Substitutions in a nanobody against a dinitrogenase iron-molybdenum cofactor biosynthesis protein

The target, from Chloroflexota: MIIIITSQSKDLESQPNPQFGRTPYFIKYNLESDEWEALENPAQKEPGGAGIAAAQFVIDNNAKAVVSGRFGPNAHNVLRTAGVELLTFDANCESIKQVIKFYKEGSLTKG

The starting nanobody, numbered sequentially along its chain: EVQLVESGGGLVQAGGFLRLSCELRGSTSGRYIMAWFRQAPGKEREFVAGMFSNTRYAEFVKGRFTISRDNAKSTVYLQMSSLKPEDTAIYFCARLDFLLSPGGPKLSKYWGRGTQVTVSS

Folding the sequences together gives this model.
Amino acid sequence: MIIIITSQSKDLESQPNPQFGRTPYFIKYNLESDEWEALENPAQKEPGGAGIAAAQFVIDNNAKAVVSGRFGPNAHNVLRTAGVELLTFDANCESIKQVIKFYKEGSLTKG
Amino acid sequence: EVQLVESGGGLVQAGGFLRLSCELRGSTSGRYIMAWFRQAPGKEREFVAGMFSNTRYAEFVKGRFTISRDNAKSTVYLQMSSLKPEDTAIYFCARLDFLLSPGGPKLSKYWGRGTQVTVSS
């Protein structure tokens, strides 16, 4: 079961990125194995439609849920059309590791 | 080479109805979302309705529009009812593909040229 989290850098100590569409990295985390990888966001530098492109990318990477600070309305609707759950982290989250902890505890807000 | 061809737009009175059509030309294989977006003058393009495993509608639709698909005709429809002047826009059909390939994914999205919907008061 895969969750994807928007991140400023490549590892679990990275600060979460509040913006979905133009995040520099996605952390793809397997909840069953605790295996993970960082993926560069191919949509980051799109001249327009970055939210739609980022949504396509995370759906293609089998996300069951996506966690970010905020979602634009087009990204939100595209992700929900594919059955992806959207969750938001608090602005005070300091690391991807902390976001994963909050996800596992069920303490993240529906986005 | 995927092409999307919209039709069915026009001028209609408030409270009226229209059915927009989007013909898919080219390959229909693979995983993709079919969606309708719209763009009013001076505004950004916004999601209206989409279909894949689910159907979704933007909040402003409020049950007035229905997206559907006829696979035999390779056509996606937007049935619009209870039309309001604020629905006036160019309506675009879109196909959003989800295929990874070796060496990195291509983020394929296809847009039609759009069809004008004008709702008079």
């Amino acid at each position: 079961m895969i969750i994807i989290i928007t991140s400023q850098s490549k590892d679990l100590e990275s600060q979460p990125n509040p913006q979905f569409g133009r995040t520099p990295y996605f952390i793809k985390y397997n909840l069953e194995s605790d295996e993970w990888e960082a993926l560069e966001n191919p949509a980051q530098k799109e001249p327009g439609g970055a939210g739609i492109a980022a949504a396509q990318f995370v759906i293609d990477n089998n996300a069951k849920a996506v966690v970010s600070g905020r979602f634009g309305p087009n990204a939100h609707n595209v992700l929900r059309t594919a059955g992806v759950e959207l969750l938001t982290f608090d602005a005070n989250c300091e690391s991807i590791k902390q976001v994963i902890k909050f996800y596992k505890e069920g303490s993240l807000t529906k986005g | 080479e995927v092409q999307l061809v919209e039709s069915g737009g026009g001028l209609v009175q408030a409270g009226g109805f229209l059915r927009l059509s989007c013909e898919l030309r080219g390959s229909t294989s693979g995983r993709y979302i079919m969606a309708w977006f719209r763009q009013a003058p001076g505004k950004e393009r916004e999601f209206v309705a989409g279909m894949f495993s689910n159907t979704r509608y933007a909040e402003f639709v409020k049950g007035r529009f229905t997206i559907s698909r006829d696979n035999a005709k390779s056509t996606v429809y937007l049935q619009m009812s209870s039309l309001k002047p604020e629905d006036t826009a160019i309506y675009f059909c879109a196909r959003l593909d989800f295929l990874l390939s070796p060496g990195g994914p291509k983020l394929s999205k296809y847009w039609g040229r759009g069809t004008q919907v004008t709702v008079s008061s």

Every structure and binding outcome here comes from prediction, and none has been measured.

Is predicted binding worse or better with Phe98Tyr, in the binder's CDR3?

Result: Much worse, most likely, than the template (the best design so far, here the starting one). Phe98 rests against the target's Gln56, Ile59 and Asp60, whereas the variant cannot be placed reliably. The added hydroxyl may be unwelcome beside the nonpolar Ile59.

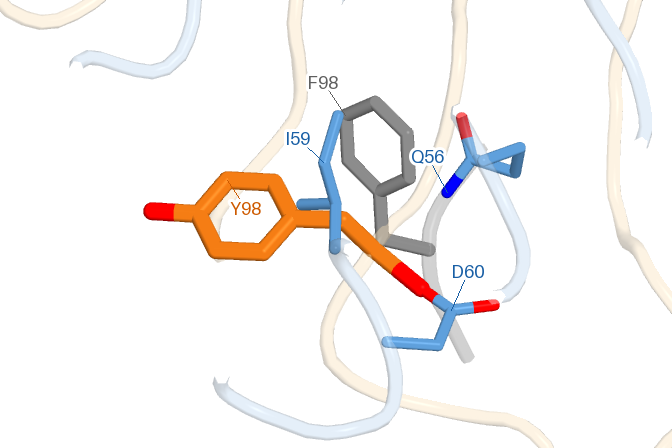
Phe98Tyr with target Gln56, Ile59 and Asp60, showing the old side chain in gray, the new in orange and target residues in blue. Only one of the repeated predictions is pictured each time, with dashes for its possible hydrogen bonds; only those that persist from model to model count as bonds in the text.

For the Asp97Tyr variant, also in CDR3, which way does predicted binding move?

Result: Sharply downward. Asp97 hydrogen-bonds through its backbone to target Gln56, and with tyrosine no dependable complex emerges. Since that bond needs no particular side chain, the small, charged aspartate may matter for the loop's shape.

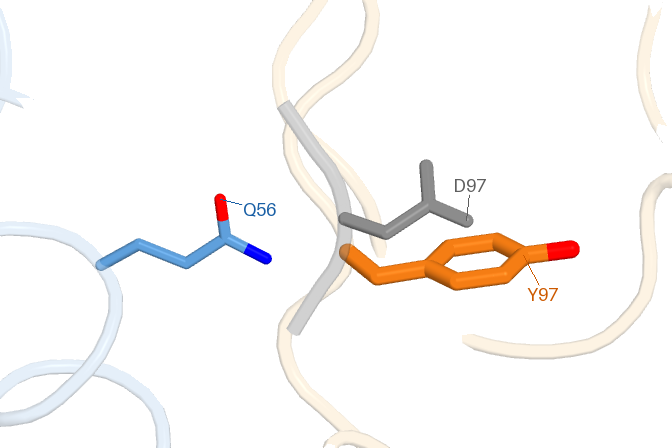
Asp97Tyr with target Gln56.

Pick the word for the modelled binding of Arg31Tyr, in CDR1: stronger or weaker?

Result: Far weaker. Arg31 only grazes target Ile59. The variant docks differently, with Tyr31 just brushing target Gln56. Such faint contacts do not explain the loss.

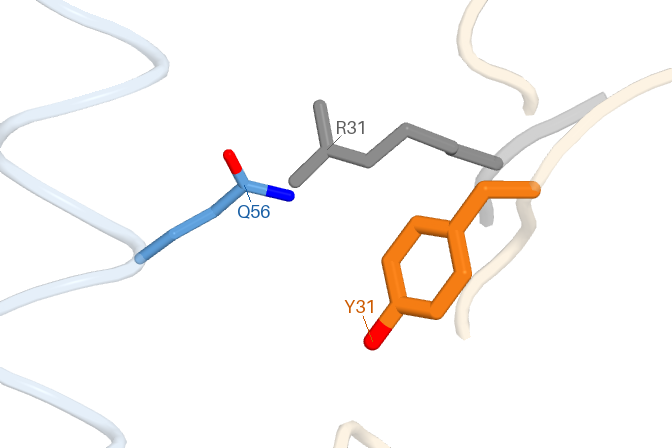
Arg31Tyr with target Gln56, the old binder laid onto the new pose.

Does predicted binding get worse or better with Phe98Pro?

Result: Much worse, most likely. The ring that lies against target Gln56, Ile59 and Asp60 is gone, and the docking becomes uncertain. Proline offers less nonpolar surface and restricts the backbone, and either could be responsible.

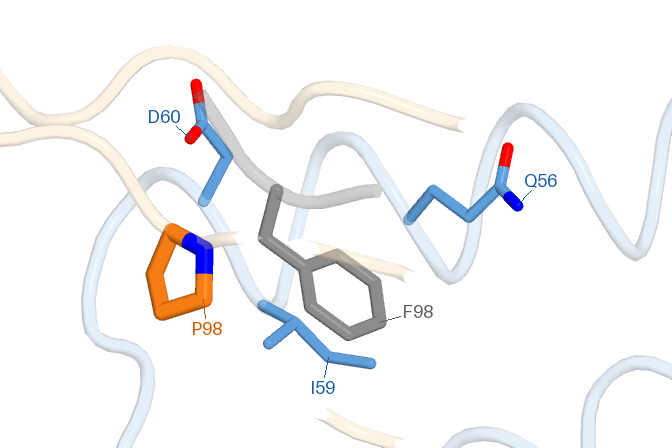
Phe98Pro with target Gln56, Ile59 and Asp60.

For Asn54Ser in CDR2 together with Leu96Lys in CDR3, what is the direction of any predicted change?

Result: Steeply downward. In the template, Asn54 hydrogen-bonds to the backbone of target Arg80 and Thr81, while Leu96 nestles among target Ile52, Gln56 and Val78. The variant finds no convincing position. Serine may be too short, and lysine brings charge to a largely nonpolar spot, but their effects cannot be separated.

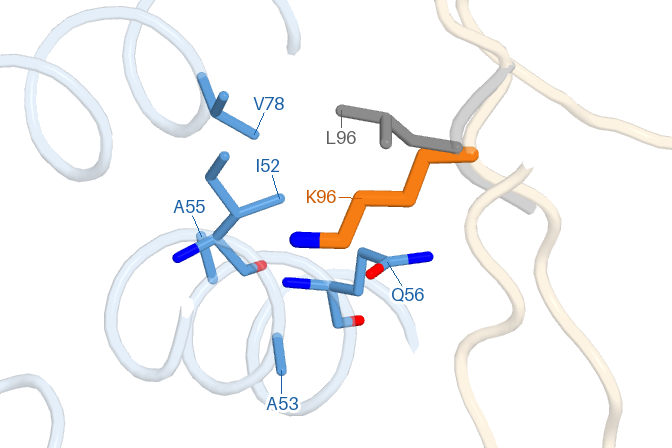
Leu96Lys with target Ile52, Ala53, Ala55, Gln56 and Val78, the variant laid onto the earlier design's pose.

Is Arg56Asn, in CDR2, expected to bind more strongly or more weakly?

Result: More strongly. The binder's Arg56 leans on target Arg80 and Thr81, putting two positive charges close together. Asn56 still touches Thr81 and hydrogen-bonds to it, as well as to the side chain and backbone of target Asn77. Trading repulsion for neutral polar pairing plausibly explains the gain. This variant becomes the template.

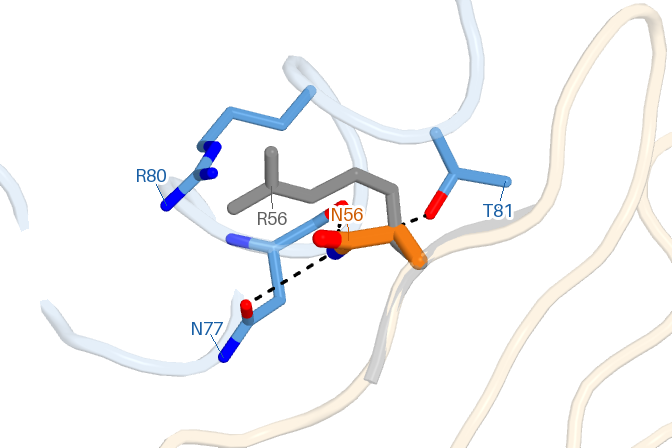
Arg56Asn with target Asn77, Arg80 and Thr81.

Will predicted binding be worse or better with Asp97Leu?

Result: Much worse, most likely. The backbone hydrogen bond to target Gln56 disappears, and Leu97 only skims Gln56 and Asp60. New contacts from binder Pro105 to target Phe57 and from binder Leu107 to target Ala53 do not compensate. As with tyrosine, losing aspartate may disturb the loop.

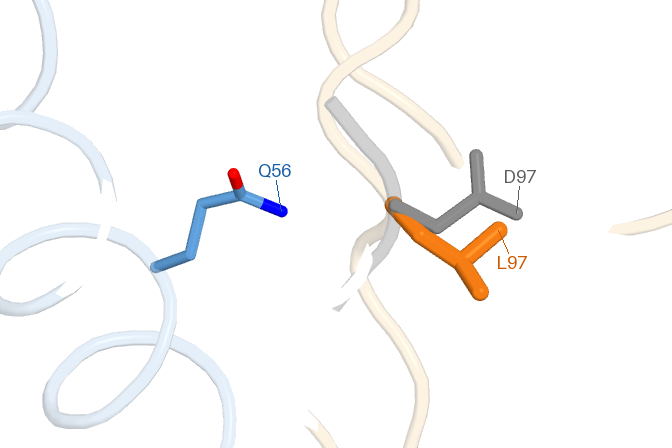
Asp97Leu with target Gln56.

For Phe98His with Leu107Thr, both in CDR3, which way does computed binding go?

Result: Far downward. His98 meets target Ile59 as Phe98 does. Leu107 covers target Gln56, Phe57 and Asp60, whereas Thr107 keeps Gln56, hydrogen-bonds to Asp60 and leaves Phe57. Binder Ile33 also slips off target Thr81. Both substitutions reduce nonpolar surface, a possible cause, though neither can be blamed alone.

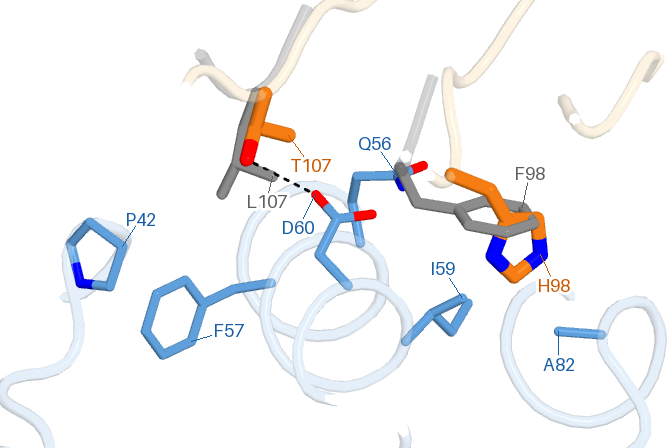
Phe98His and Leu107Thr with target Pro42, Gln56, Phe57, Ile59, Asp60 and Ala82.

Choose a word for the predicted binding of Ile33Pro, in CDR1: stronger or weaker?

Result: Much weaker. Ile33 sits against target Thr81, and the proline variant has no trustworthy placement. Proline may both remove that contact and strain the local backbone.

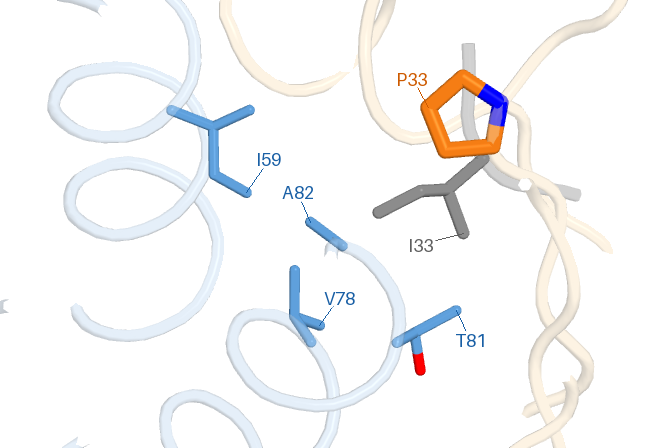
Ile33Pro with target Ile59, Val78, Thr81 and Ala82, the variant laid onto the earlier design's pose.

Does modelled binding get worse or better with Leu96Ala?

Result: Far worse, most likely. Leucine fills the space between target Ile52, Gln56 and Val78, and with alanine the complex is no longer well defined. A methyl group is probably too small to bridge the two target helices here.

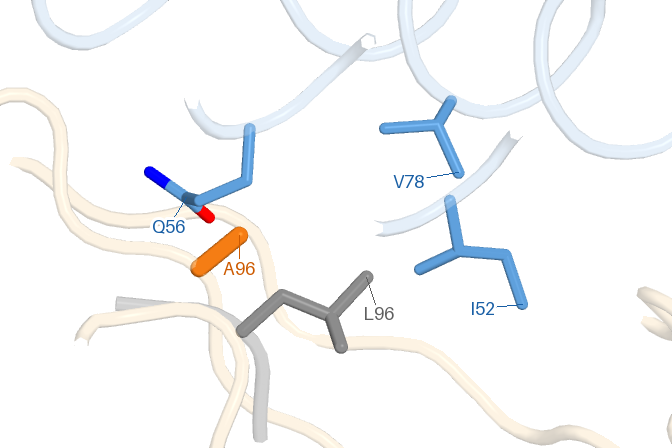
Leu96Ala with target Ile52, Gln56 and Val78.

For Phe52Tyr in CDR2 with Pro105Val in CDR3, in which direction does predicted binding shift?

Result: Upward. Either ring at binder position 52 only brushes target Thr81 and Ala82. Pro105 has no consistent partner, and Val105 just reaches Pro42 in a target loop. Binder Leu100 gains a backbone hydrogen bond to target Asp60, while binder Leu107 leaves target Phe57. CDR3 may settle differently, but neither substitution can take the credit alone. Both pass into the template.

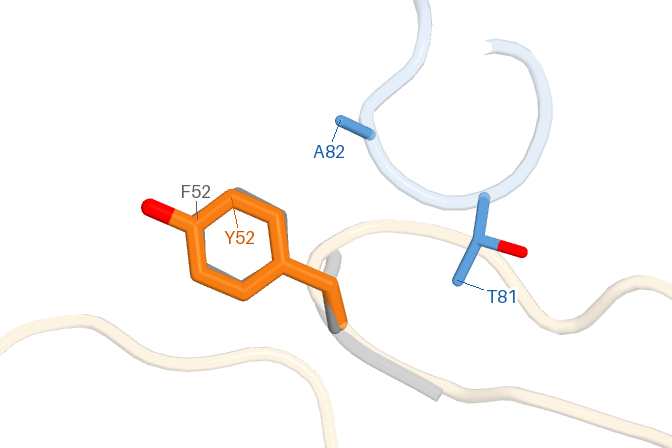
Phe52Tyr with target Thr81 and Ala82.

Stronger or weaker: what is predicted for Ser108Glu, in CDR3?

Result: Much weaker. Ser108 makes a backbone hydrogen bond to target Gln56, but Glu108 holds no lasting contact with the target. The longer, charged side chain may pull this stretch of backbone out of position.

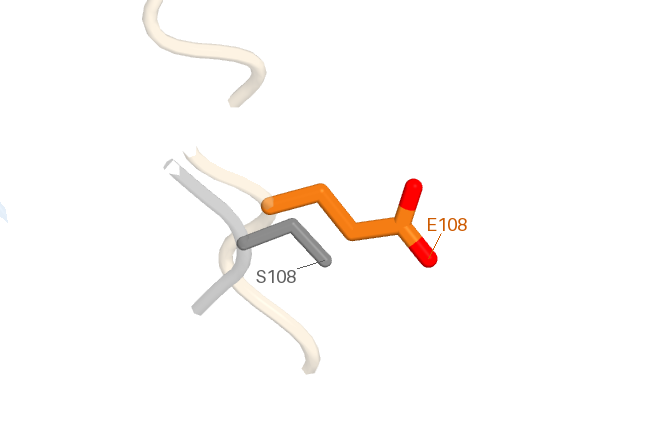
Ser108Glu, with no target residue near enough to draw.

Is binding expected to get worse or better with Tyr52Leu?

Result: Worse, most likely. Tyr52 lightly touches target Thr81 and Ala82. Leu52 sits more firmly on Ala82, and binder Leu107 regains target Phe57, so the contacts do not account for the decline. An aromatic ring may simply suit this position better.

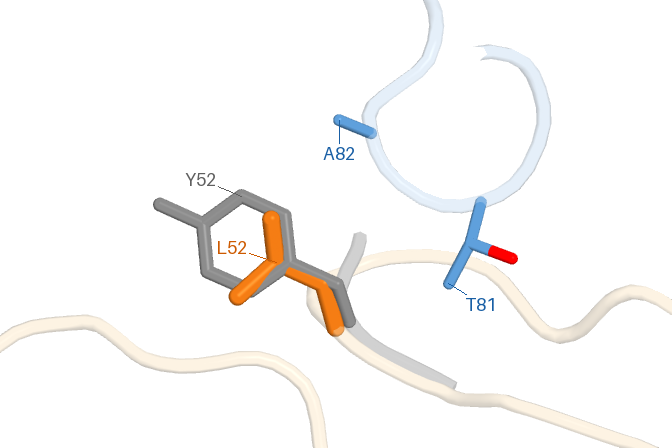
Tyr52Leu with target Thr81 and Ala82.

For Ser101Ile, in CDR3, which direction does predicted binding take?

Result: Sharply downward. Ser101 lies at the edge of target Asp60, and the isoleucine variant cannot be docked with any certainty. A branched, nonpolar side chain may distort the loop beside this carboxylate.

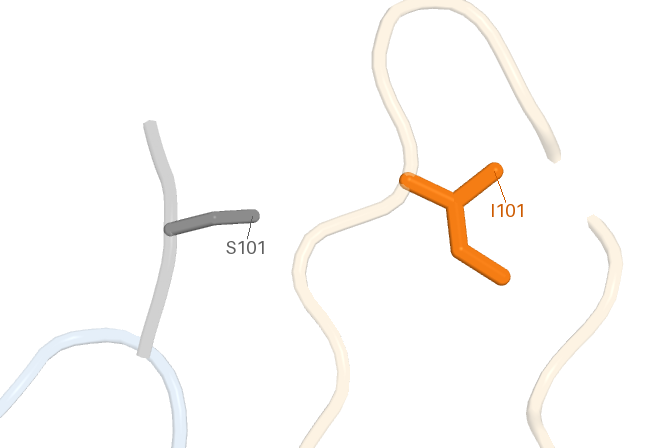
Ser101Ile, the variant laid onto the earlier design's pose, with no target residue near enough to draw.

Which word fits the computed binding of Leu107Asn: stronger or weaker?

Result: Weaker. Leu107 lies across target Gln56 and Asp60. Asn107 still touches Gln56 and hydrogen-bonds to its backbone and to Asp60, while binder Lys109 picks up target Ile52. Polar groups give up water to form such bonds, so these may not repay the loss of leucine's nonpolar cover.

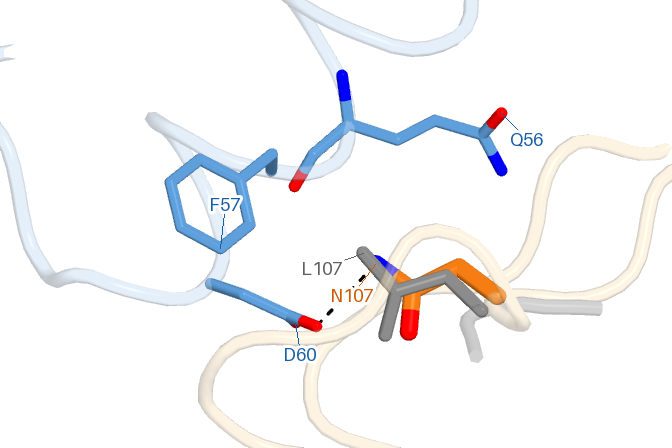
Leu107Asn with target Gln56, Phe57 and Asp60.

Does predicted binding get worse or better when Phe98Tyr and Leu107Asn come together?

Result: Much worse, most likely. Tyr98 keeps phenylalanine's contact with target Ile59, and binder Ile33 gains target Ala82. But where Leu107 covers target Gln56 and Asp60, Asn107 now only grazes Gln56. The drop exceeds that of Leu107Asn alone, which suggests that tyrosine carries its own cost even when it reaches Ile59.

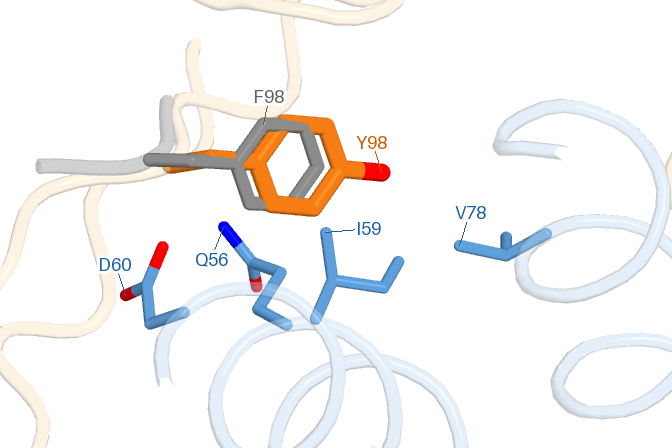
Phe98Tyr with target Gln56, Ile59, Asp60 and Val78.

For Leu99Lys, in CDR3, what is the direction of any change in modelled binding?

Result: Downward. Leu99 hydrogen-bonds through its backbone to target Asp60, which Lys99 hardly reaches despite its opposite charge. Binder Leu100 loses its backbone bond to Asp60 too, and binder Leu107 leaves Asp60 and gains target Ala53. This wider loosening around Asp60 may be the cause.

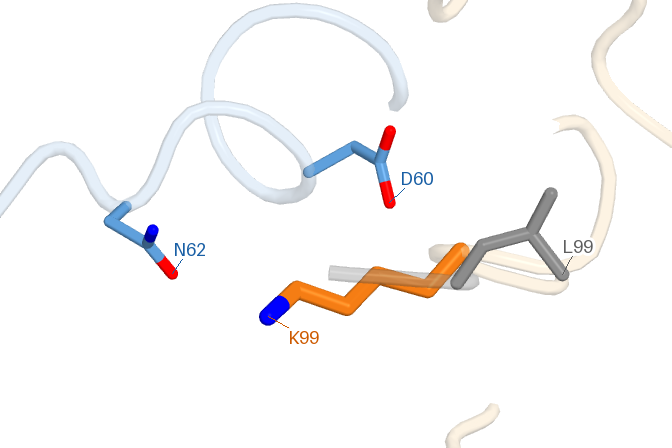
Leu99Lys with target Asp60 and Asn62.

Is the predicted binding of Leu99His stronger or weaker?

Result: Neither; about equal. His99 keeps the backbone hydrogen bond that Leu99 makes to target Asp60. The leucine side chain apparently contributes little that histidine cannot, and the template stays as it is.

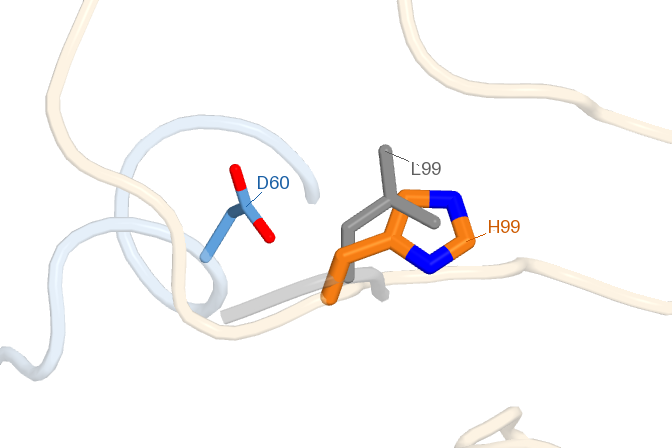
Leu99His with target Asp60.

Is predicted binding worse or better with Leu99Pro?

Result: Better, most likely. Proline has no backbone NH to donate, and the hydrogen bond to target Asp60 gives way to a glancing contact. That does not explain the gain, but the rigid ring may hold the loop in a shape that lets binder Leu100 and Ser101 bond to Asp60. This variant becomes the template.

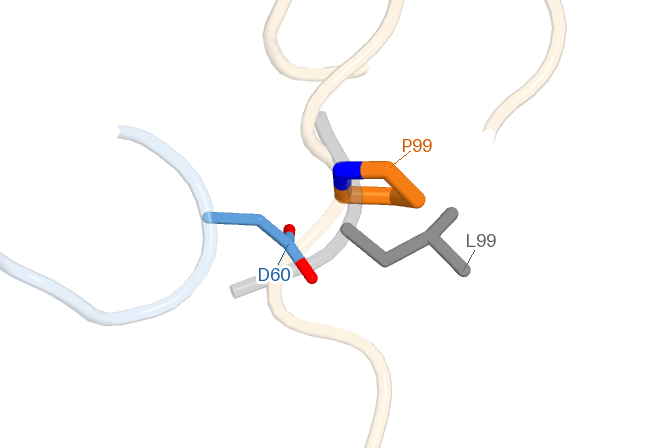
Leu99Pro with target Asp60.

The best design overall carries Phe52Tyr, Arg56Asn, Leu99Pro and Pro105Val. It is predicted to bind far better than the starting nanobody, and its interface is modelled with confidence.

Its sequence: EVQLVESGGGLVQAGGFLRLSCELRGSTSGRYIMAWFRQAPGKEREFVAGMYSNTNYAEFVKGRFTISRDNAKSTVYLQMSSLKPEDTAIYFCARLDFPLSPGGVKLSKYWGRGTQVTVSS

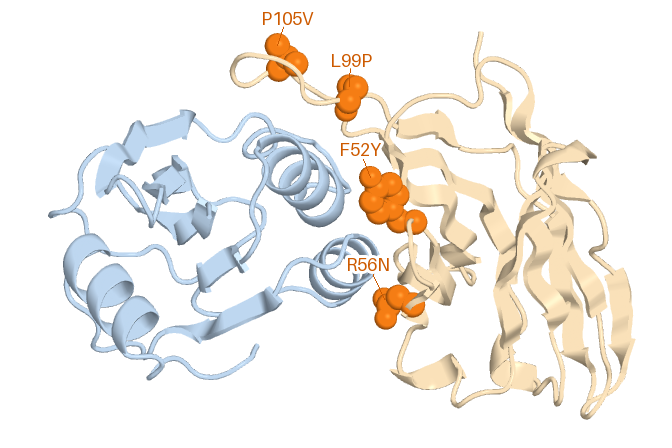
The whole final complex, with the target in pale blue, the binder in pale orange and side chains that differ from the start as orange spheres.

The predictions favor a binder that covers two helical stretches of the target. Along the first, target Ile52, Gln56, Phe57, Ile59 and Asp60 take nonpolar side chains: leucine at binder position 96, which also reaches target Val78, phenylalanine at 98 and leucine at 107. The binder's framework residues Phe37 and Trp111 add cover over target Ile52. The hydrogen bonds here come from the CDR3 backbone, with Asp97 and Ser108 meeting target Gln56, and Leu100 and Ser101 meeting target Asp60. Those aspartate and serine side chains are best kept, and proline is favored at binder position 99.

Along the second stretch, the models favor a neutral asparagine at binder position 56, bonding to target Asn77 and Thr81, with binder Ile33 and an aromatic residue at 52 against Thr81. The backbone of binder Arg45 and Phe47 holds target Asn74. Neither framework position was varied.

The predictions argue against a positive charge near target Arg80, smaller or more polar residues at binder positions 96, 98 and 107, and bulkier ones at 97, 101 and 108. They also disfavor tyrosine at 31, proline at 33 and lysine at 99. Extra hydrogen bonds are a poor trade on this surface when they cost nonpolar cover.